Q: The target is the 23S rRNA methyltransferase RlmH from Proteiniclasticum: MLSIMIVTPKTALPSYYESASKEYIKRLKRYCTLSLQSYDDSISLENLLSGYYTIQVSTKGLPKDSVEFSQHLQELSLGGSSKIALLLDVPFDSDDSLSLSSLSLSPELSFVCMLEQLYRAFRIWNHEPYHK

The starting design is a 78-residue minibinder: MSKREELLKELERLAERVAENSDEESAKILKSLVNGFKDFIKSSDDEEEIIRPIRELIIFLRLYLGLIRDEEDEDDDQ

The two are predicted to dock like this:
């Protein structure tokens, strides 16, 4: 089972995102071991990310649609990467890059979007319904 | 009609499209997201505090619909 860490800047999640975020997190537990980390000056990113394959997620990253993202996760898993870190605009020299959208979103919305895209990628990977 | 009312109507319209075009489990999550925003809008008395978050949610829902469907015509018909 993949271990996935989502690393975000330290910000408060607005109340209007809480319910949806909780639901995505709950459902993701069926597919992966999910860890959520807020980055700040008190945390050593090198220690935190040690042993992880790191992917910087930003508008400047490599564009992928949901099928391509799902395939990428599958390829990493088959290649022996069991620990993947998704970095949402975190200042770290990552192994890889990804763009899910060309639009610049707030950190809080980017987090919800990342959760949704990750959930979608696992549904695709498992050949489960996600769209009509 | 106020800008607040216009954005709420657009949000409701997009939420209905999401429910029609998503599987039951995904629609449930997105409905809870929309309801969270409706509660936020109702509890806020500062229009400037709500416009940006509503616009961002509308952007998210449009992106979500684009990822489900890519049928949006840009007048390519001959």
């Amino acid at each position: 089972m993949l271990s996935i860490m989502i690393v975000t800047p330290k910000t408060a999640l607005p109340s209007y995102y809480e319910s949806a975020s909780k639901e995505y997190i709950k459902r993701l537990k069926r597919y992966c071991t999910l860890s959520l980390q807020s980055y700040d000056d008190s945390i050593s990113l090198e220690n935190l990310l040690s042993g992880y394959y790191t992917i910087q997620v930003s508008t400047k990253g490599l564009p992928k649609d949901s099928v391509e993202f799902s395939q990428h996760l599958q390829e990493l898993s088959l290649g022996g990467s069991s620990k993947i870190a998704l970095l949402l605009d975190v200042p770290f020299d990552s192994d890889d890059s990804l763009s899910l959208s060309s639009l610049s979103l707030s950190p809080e919305l980017s987090f919800v979007c990342m959760l949704e895209q990750l959930y979608r990628a696992f549904r695709i990977w498992n050949h489960e319904p996600y769209h009509k | 009609m106020s800008k607040r009312e216009e954005l709420l109507k657009e949000l409701e319209r997009l939420a209905e499209r999401v429910a029609e075009n998503s599987d039951e489990e995904s629609a449930k999550i997105l409905k809870s997201l929309v309801n969270g925003f409706k509660d936020f809008i109702k509890s806020s008395d500062d229009e400037e505090e709500i416009i940006r978050p509503i616009r961002e949610l509308i952007i998210f829902l449009r992106l979500y619909l684009g990822l489900i469907r890519d049928e949006e015509d840009e007048d390519d018909d001959q």

A: Every structure and effect on binding here is a computed prediction, plausible perhaps, but never measured.

Q: Round 1 is K28M, in the binder's second helix, where Lys28 only grazes the target's Arg27. What happens?

A: It scores level with the start, which remains the current lead. Met28 also just grazes Arg27, so this position seems to contribute little.

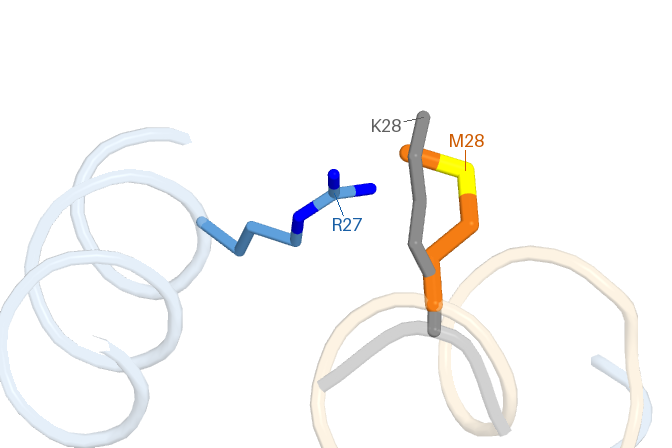
K28M beside the target's Arg27, with the old side chain gray, the new one orange and the target's residues blue. In every panel, a dashed line is a polar contact in that particular model; a bond that most other predictions lack is treated as absent in the text.

Q: Round 2 is E74F, in the fourth helix. Glu74 has no lasting contact with the target.

A: The predicted effect is positive, and this becomes the current lead. Phe74 has no lasting contact either, so the contacts do not explain the gain.

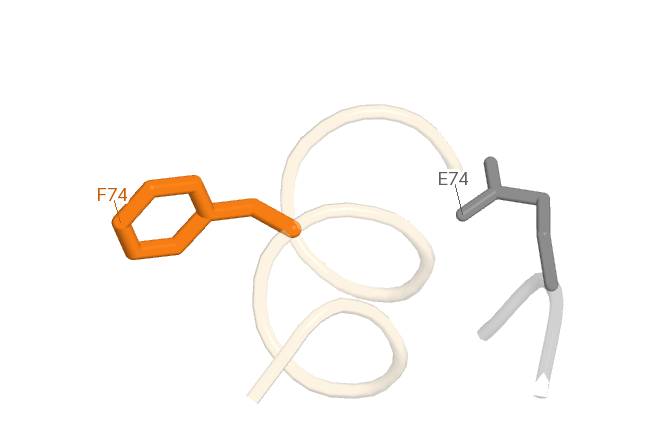
E74F, with the old binder laid onto the new pose and no target residue near enough to draw.

Q: Round 3 is D23N/E25R/L33I/L67E. Asp23, in a loop, forms a salt bridge with the target's Arg123 and rests against its Pro129 and Tyr130. In the second helix, Glu25 pairs with the target's Arg27, and Leu33 lies against its Tyr17 and Ala20. Loop residue Leu67 has no regular partner.

A: This scores far below the current lead, and the binder can no longer be placed reliably. Removing two acids that face arginines, and making one of them positive, is a likely cause, though the four swaps cannot be separated.

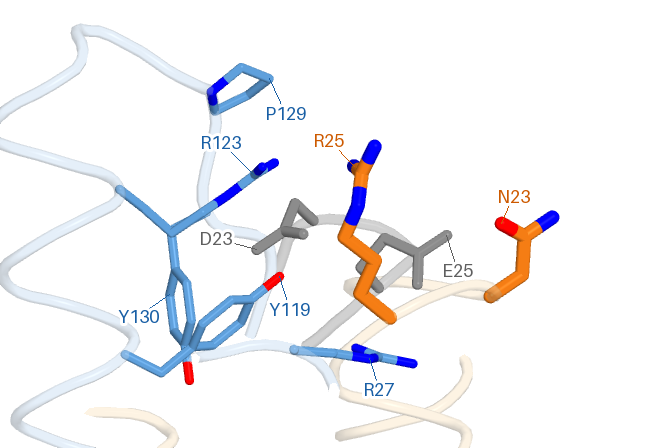
E25R and D23N, with the target's Arg27, Arg123, Pro129 and Tyr130.

Q: What about G36S/P53A in round 4? Gly36, in the second helix, just brushes the target's Tyr16, while Pro53, in the third, sits against it.

A: The predicted effect is large and positive, so both swaps carry forward. Ser36 now nestles against Tyr16, and Ala53 keeps its contact there. Glycine and proline both tend to destabilize helices, so replacing them may steady the surface around that ring. Neither swap can take the credit alone.

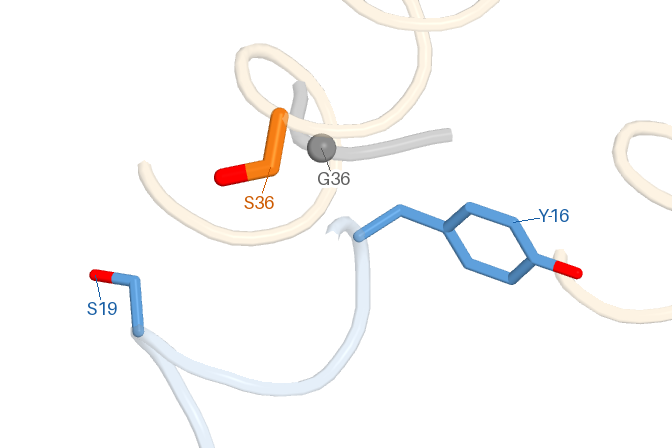
G36S, with the target's Tyr16 and Ser19.

Q: Round 5 is S26Q/S36M, both in the second helix. Ser26 lightly touches the target's Arg27, Tyr119 and Tyr130, and Ser36 meets its Tyr16.

A: The pair scores below the current lead and is dropped. Gln26 hydrogen-bonds to the target's Tyr24 and Tyr130, and Met36 stays on Tyr16, but the binder loses contacts with the target's Pro129 and Leu103. One or both longer side chains may fit less comfortably, despite the new bonds.

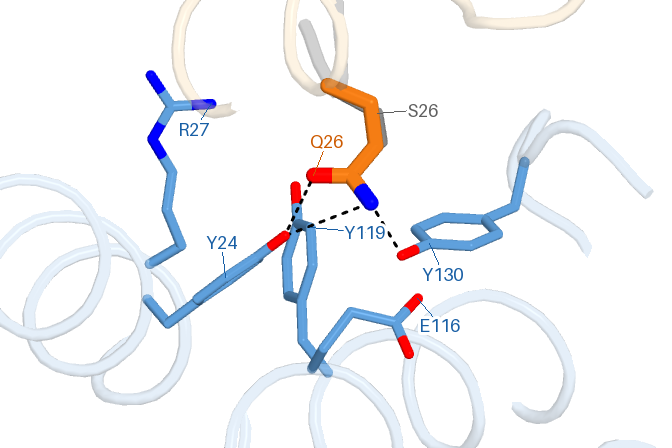
S26Q among the target's Tyr24, Arg27, Glu116, Tyr119 and Tyr130.

Q: Round 6 is D23R/E56S/Y64W/D70F. Asp23 pairs with the target's Arg123. In the third helix, Glu56 hydrogen-bonds to the target's Tyr17 and Ser106 and touches its Leu109, while Tyr64 lies against its Glu116, Tyr130 and His131. Asp70, in the fourth helix, has no stable contact.

A: The predicted effect is neutral, so none is kept. Arg23 loses the salt bridge but stays against the target's Pro129 and Tyr130. Ser56 still bonds to Tyr17, Trp64 keeps the ring contacts and adds a hydrogen bond to Glu116, and Phe70 reaches the target's Pro63. Gains and losses may cancel.

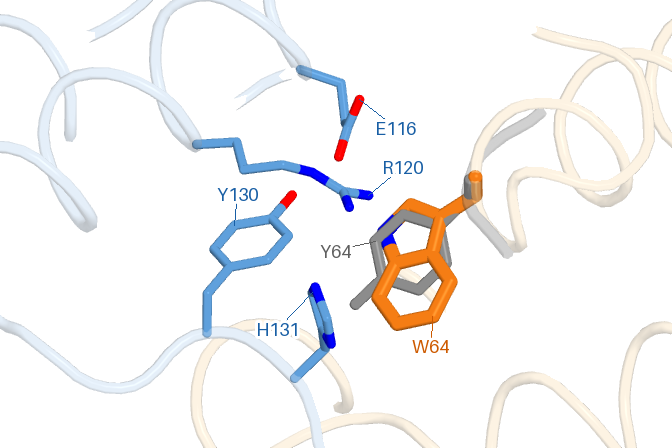
Y64W, with the target's Glu116, Arg120, Tyr130 and His131.

Q: Round 7 is A19I/E72K, in the first and fourth helices. Neither old residue holds a contact with the target.

A: It scores about even with the current lead, which stands. Neither new side chain engages the target, which probably explains why.

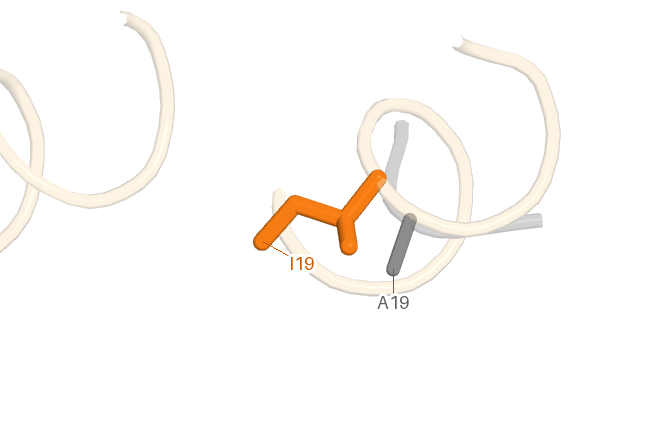
A19I, with no target residue close enough to show.

Q: Round 8 is E56H/Y64N. It replaces the glutamate bonded to the target's Tyr17 and Ser106, and the ring beside its Glu116, Tyr130 and His131.

A: The predicted effect is strongly negative. The binder shifts, His56 only skims the target's Ser106 and Leu109, and Asn64 retains just Glu116. Serine and tryptophan are tolerated here in round 6, which suggests the damage comes from losing the bond to Tyr17, the large ring, or both.

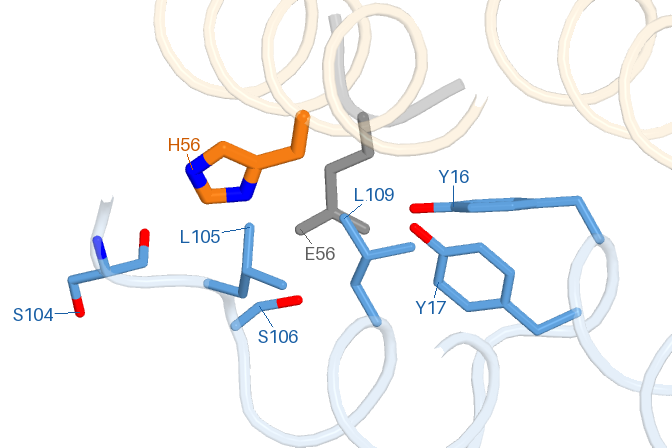
E56H, with target residues including Tyr17, Ser106 and Leu109.

Q: How does F60E/D70Q fare in round 9? Phe60, in the third helix, covers the target's Leu109, Val112, Cys113 and Glu116. Asp70 has no regular partner.

A: It scores far below the current lead, with no dependable placement on the target. The likelier culprit is Glu60, which would put a charge on a mostly hydrophobic patch, next to the like-charged Glu116.

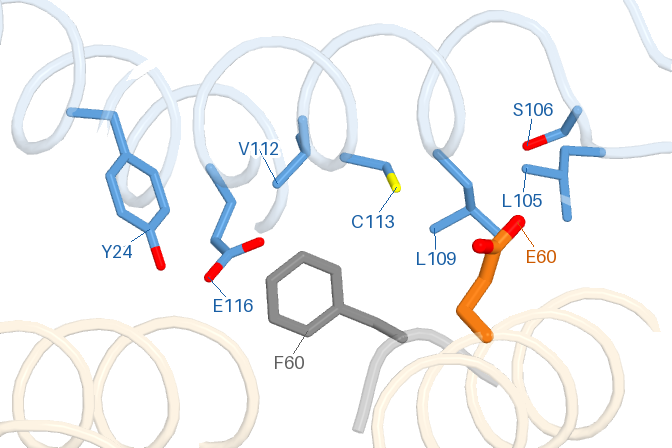
F60E, with target residues including Leu109, Val112, Cys113 and Glu116.

Q: Round 10 is F37L/E71Q. Phe37, in the second helix, touches the target's Tyr16 and Tyr17, and Glu71, in the fourth, touches its Leu103.

A: The prediction is essentially unchanged, and the current lead stays. Leu37 keeps only Tyr16, while the backbone of Gln71 bonds to the target's Ser102. An aromatic ring seems optional at position 37.

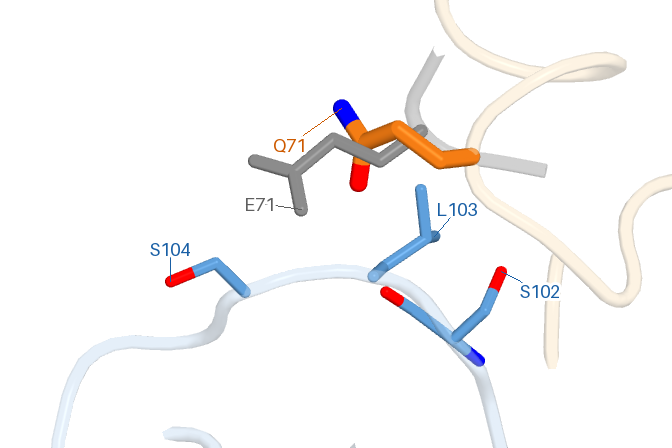
E71Q beside the target's Ser102, Leu103 and Ser104.

Q: Round 11 takes E72K alone. Glu72 has no lasting target contact.

A: It scores on a par with the current lead and is not kept. Lys72 finds no steady partner either, so the charge here appears unimportant.

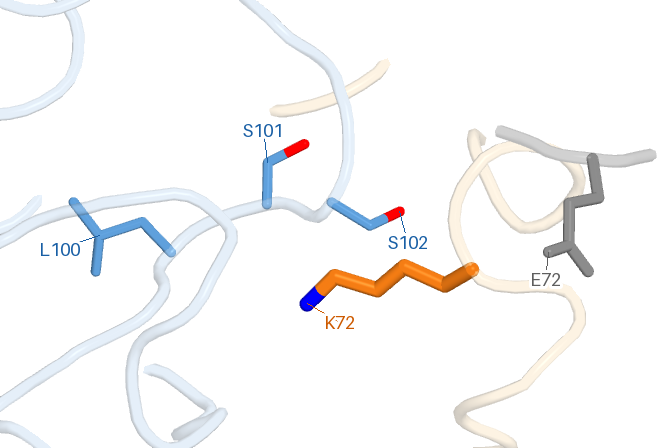
E72K, with the old binder laid onto the new pose, near the target's Leu100, Ser101 and Ser102.

Q: Round 12 is N21W/F37L/L63M/L67G. Asn21, in the first helix, bonds backbone to backbone with the target's Lys132. Phe37 meets the target's Tyr16 and Tyr17, and Leu63, in the third helix, meets its Leu105. Leu67 has no regular contact.

A: This scores above the current lead and replaces it. Trp21 keeps the backbone bond and lays its ring against the target's Tyr130 and His131. Met63 reaches the target's Leu100, Ser101 and Cys113 as well as Leu105. Leu37 holds Tyr16, and Gly67 stays unengaged. Broader packing at 21 and 63 plausibly drives the gain, though neither swap is isolated.

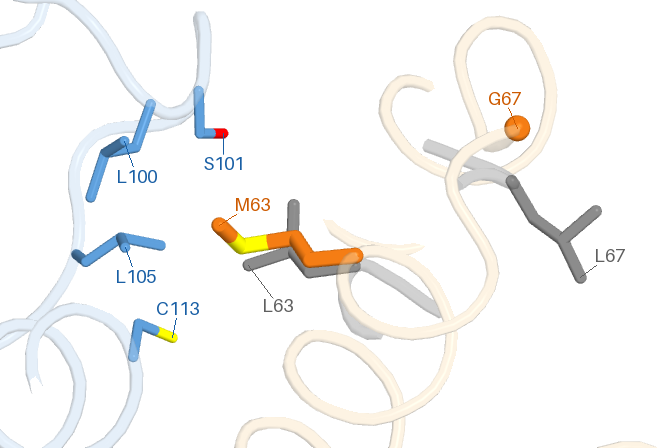
L63M and L67G, with the target's Leu100, Ser101, Leu105 and Cys113.

Q: Round 13 is E25D/S26D/F40K/R52F. In the second helix, Glu25 forms a salt bridge with the target's Arg27, Ser26 brushes that arginine, and Phe40 rests on the target's Tyr16. Arg52, in the third, has no stable contact.

A: The predicted effect is large and negative. Asp25 loses the salt bridge, while Asp26 pairs with the target's Arg27 and Arg123. The binder shifts, and its Asp23 leaves the target's Pro129 and Tyr130. Lys40 still meets Tyr16, and Phe52 hardly reaches the target's Ser106. The new charge pairs may pull the binder out of position, and lysine may cover Tyr16 less well.

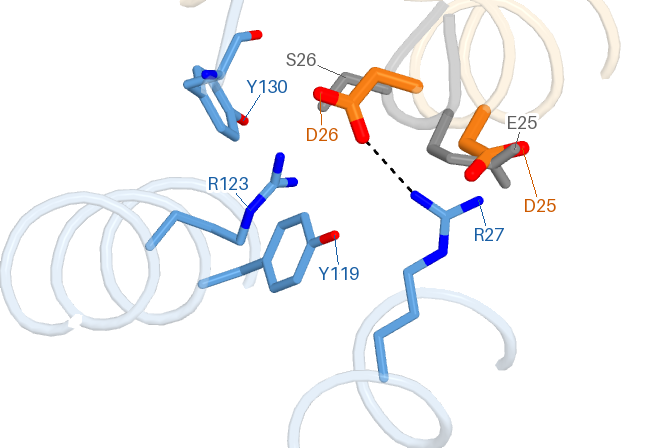
S26D and E25D, with the target's Arg27, Tyr119, Arg123 and Tyr130.

Q: Round 14 is I29Y/L37F/R52I/D76L. Ile29, in the second helix, sits among the target's Ala20, Glu23, Tyr24 and Arg27, and Leu37 touches its Tyr16. Arg52 and the fourth helix's Asp76 lack steady partners.

A: It scores far below the current lead. Tyr29 bonds to the backbone of Ala20 but loses Arg27, and its binder neighbors lose contacts with the target's Tyr17, Ser19 and Arg27. Phe37 stays on Tyr16, and Ile52 and Leu76 remain unengaged. Tyrosine is probably too bulky at 29.

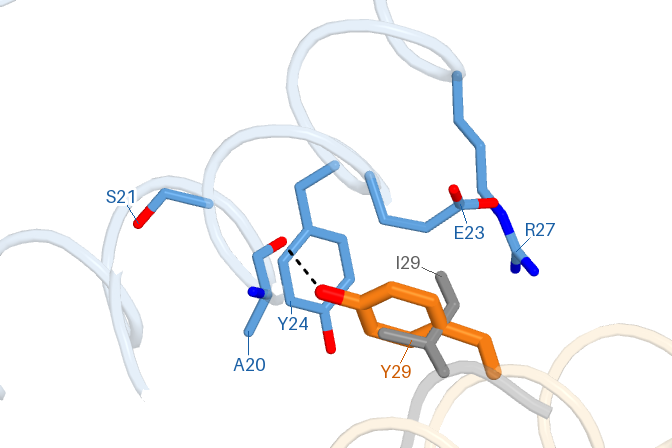
I29Y among the target's Ala20, Ser21, Glu23, Tyr24 and Arg27.

Q: What about L33F/Y64F in round 15? Leu33 lies on the target's Tyr17 and Ala20, and Tyr64 now lies on its Glu116 and Arg120.

A: The predicted effect is negative. Phe33 adds the target's Tyr16 and Val112 to its contacts, and Phe64 touches Glu116 and Tyr130, but the binder's Glu25 loses its backbone bond to the target's Arg27. Either swap could be responsible.

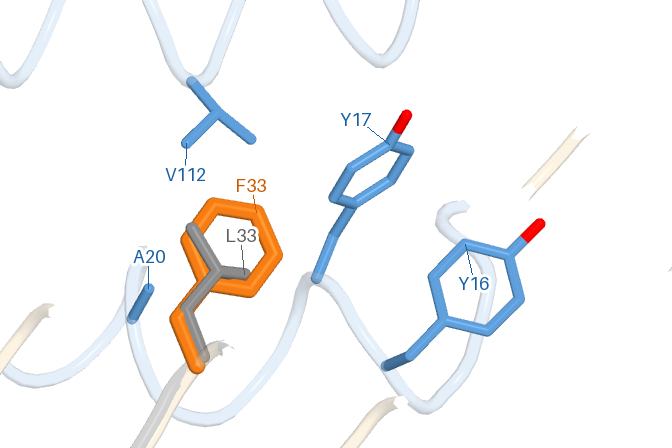
L33F, with the target's Tyr16, Tyr17, Ala20 and Val112.

Q: Round 16 is Y64F alone, removing the hydroxyl from the ring beside the target's Glu116 and Arg120.

A: It scores below the current lead, so this swap could account for the previous result. Phe64 keeps Glu116 and the backbone bond to Arg120, but trades packing against Arg120 for the target's Tyr130. A ring with a polar group, as in tyrosine or tryptophan, may better suit these charged neighbors.

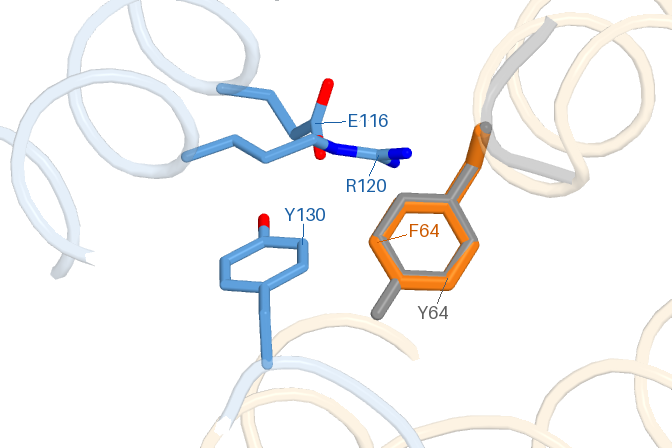
Y64F, with the target's Glu116, Arg120 and Tyr130.

Q: Round 17 puts E72K on the current lead, where Glu72 still has no regular partner.

A: The predicted effect is negligible, and the swap is left out. Lys72 now touches the target's His131, apparently to little benefit.

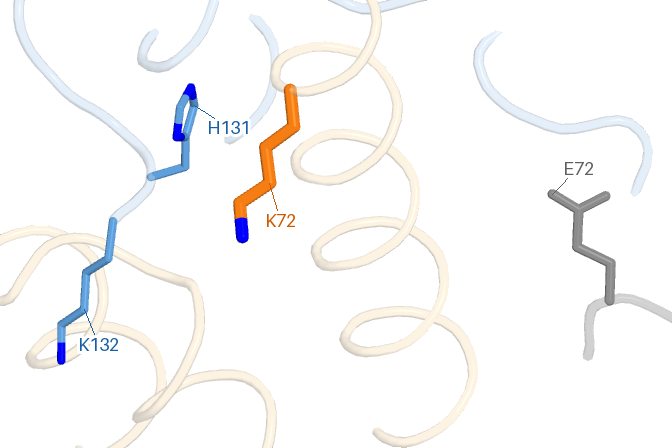
E72K, with the old binder laid onto the new pose, near the target's His131 and Lys132.

Q: Round 18 is S32I, in the second helix, where Ser32 hydrogen-bonds to the target's Ser19.

A: The two designs score about the same, so the current lead stands. Ile32 lies against the target's Ser19, Ala20 and Glu23, while the binder's Leu37 slips off the target's Tyr16. The added packing may just offset the losses.

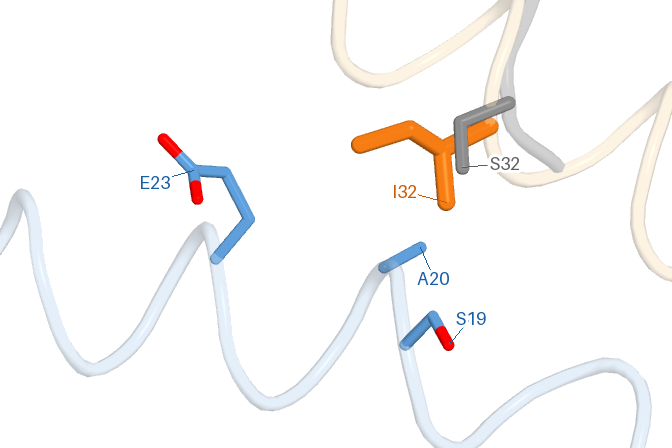
S32I, with the target's Ser19, Ala20 and Glu23.

Q: Which design comes out best overall?

A: The one from round 12, carrying N21W/G36S/F37L/P53A/L63M/L67G/E74F. It scores far above the start, and its interface is predicted with confidence. Its sequence is: MSKREELLKELERLAERVAEWSDEESAKILKSLVNSLKDFIKSSDDEEEIIRAIRELIIFLRMYLGGIRDEEDFDDDQ

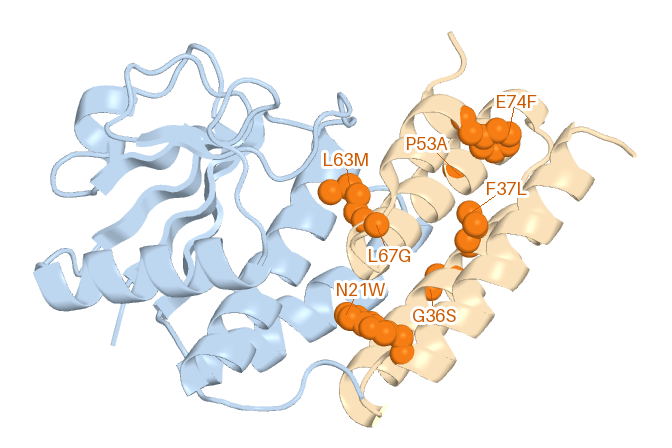
The whole final complex, with the target pale blue, the binder pale orange and side chains that differ from the start as orange spheres.

Q: So what does this target want from a binder?

A: The predictions favor a hydrophobic face on the binder's second and third helices. Phe60 covers the target's Leu109, Val112 and Cys113, with flexible Met63 alongside. Aliphatic Ile29 and Leu33 fit around the target's Ala20, while Ser36, Leu37, Phe40 and Ala53 surround its Tyr16. Serine at 36 and alanine at 53 are together much preferred to glycine and proline.

Around that face, they favor Glu25 opposite the target's Arg27, a hydrogen-bonding side chain at 56 for its Tyr17, and a polar aromatic at 64 beside its Glu116. The binder's Trp21 and Asp23 cover the target's tail around Tyr130.

They count against phenylalanine at 64. Combined swaps also suggest avoiding a charge at 60, a bulky ring at 29, glutamine or aspartate at 26, and the loss of both acids at 23 and 25. Extra contacts alone do not reliably improve predicted binding, especially when they displace existing ones.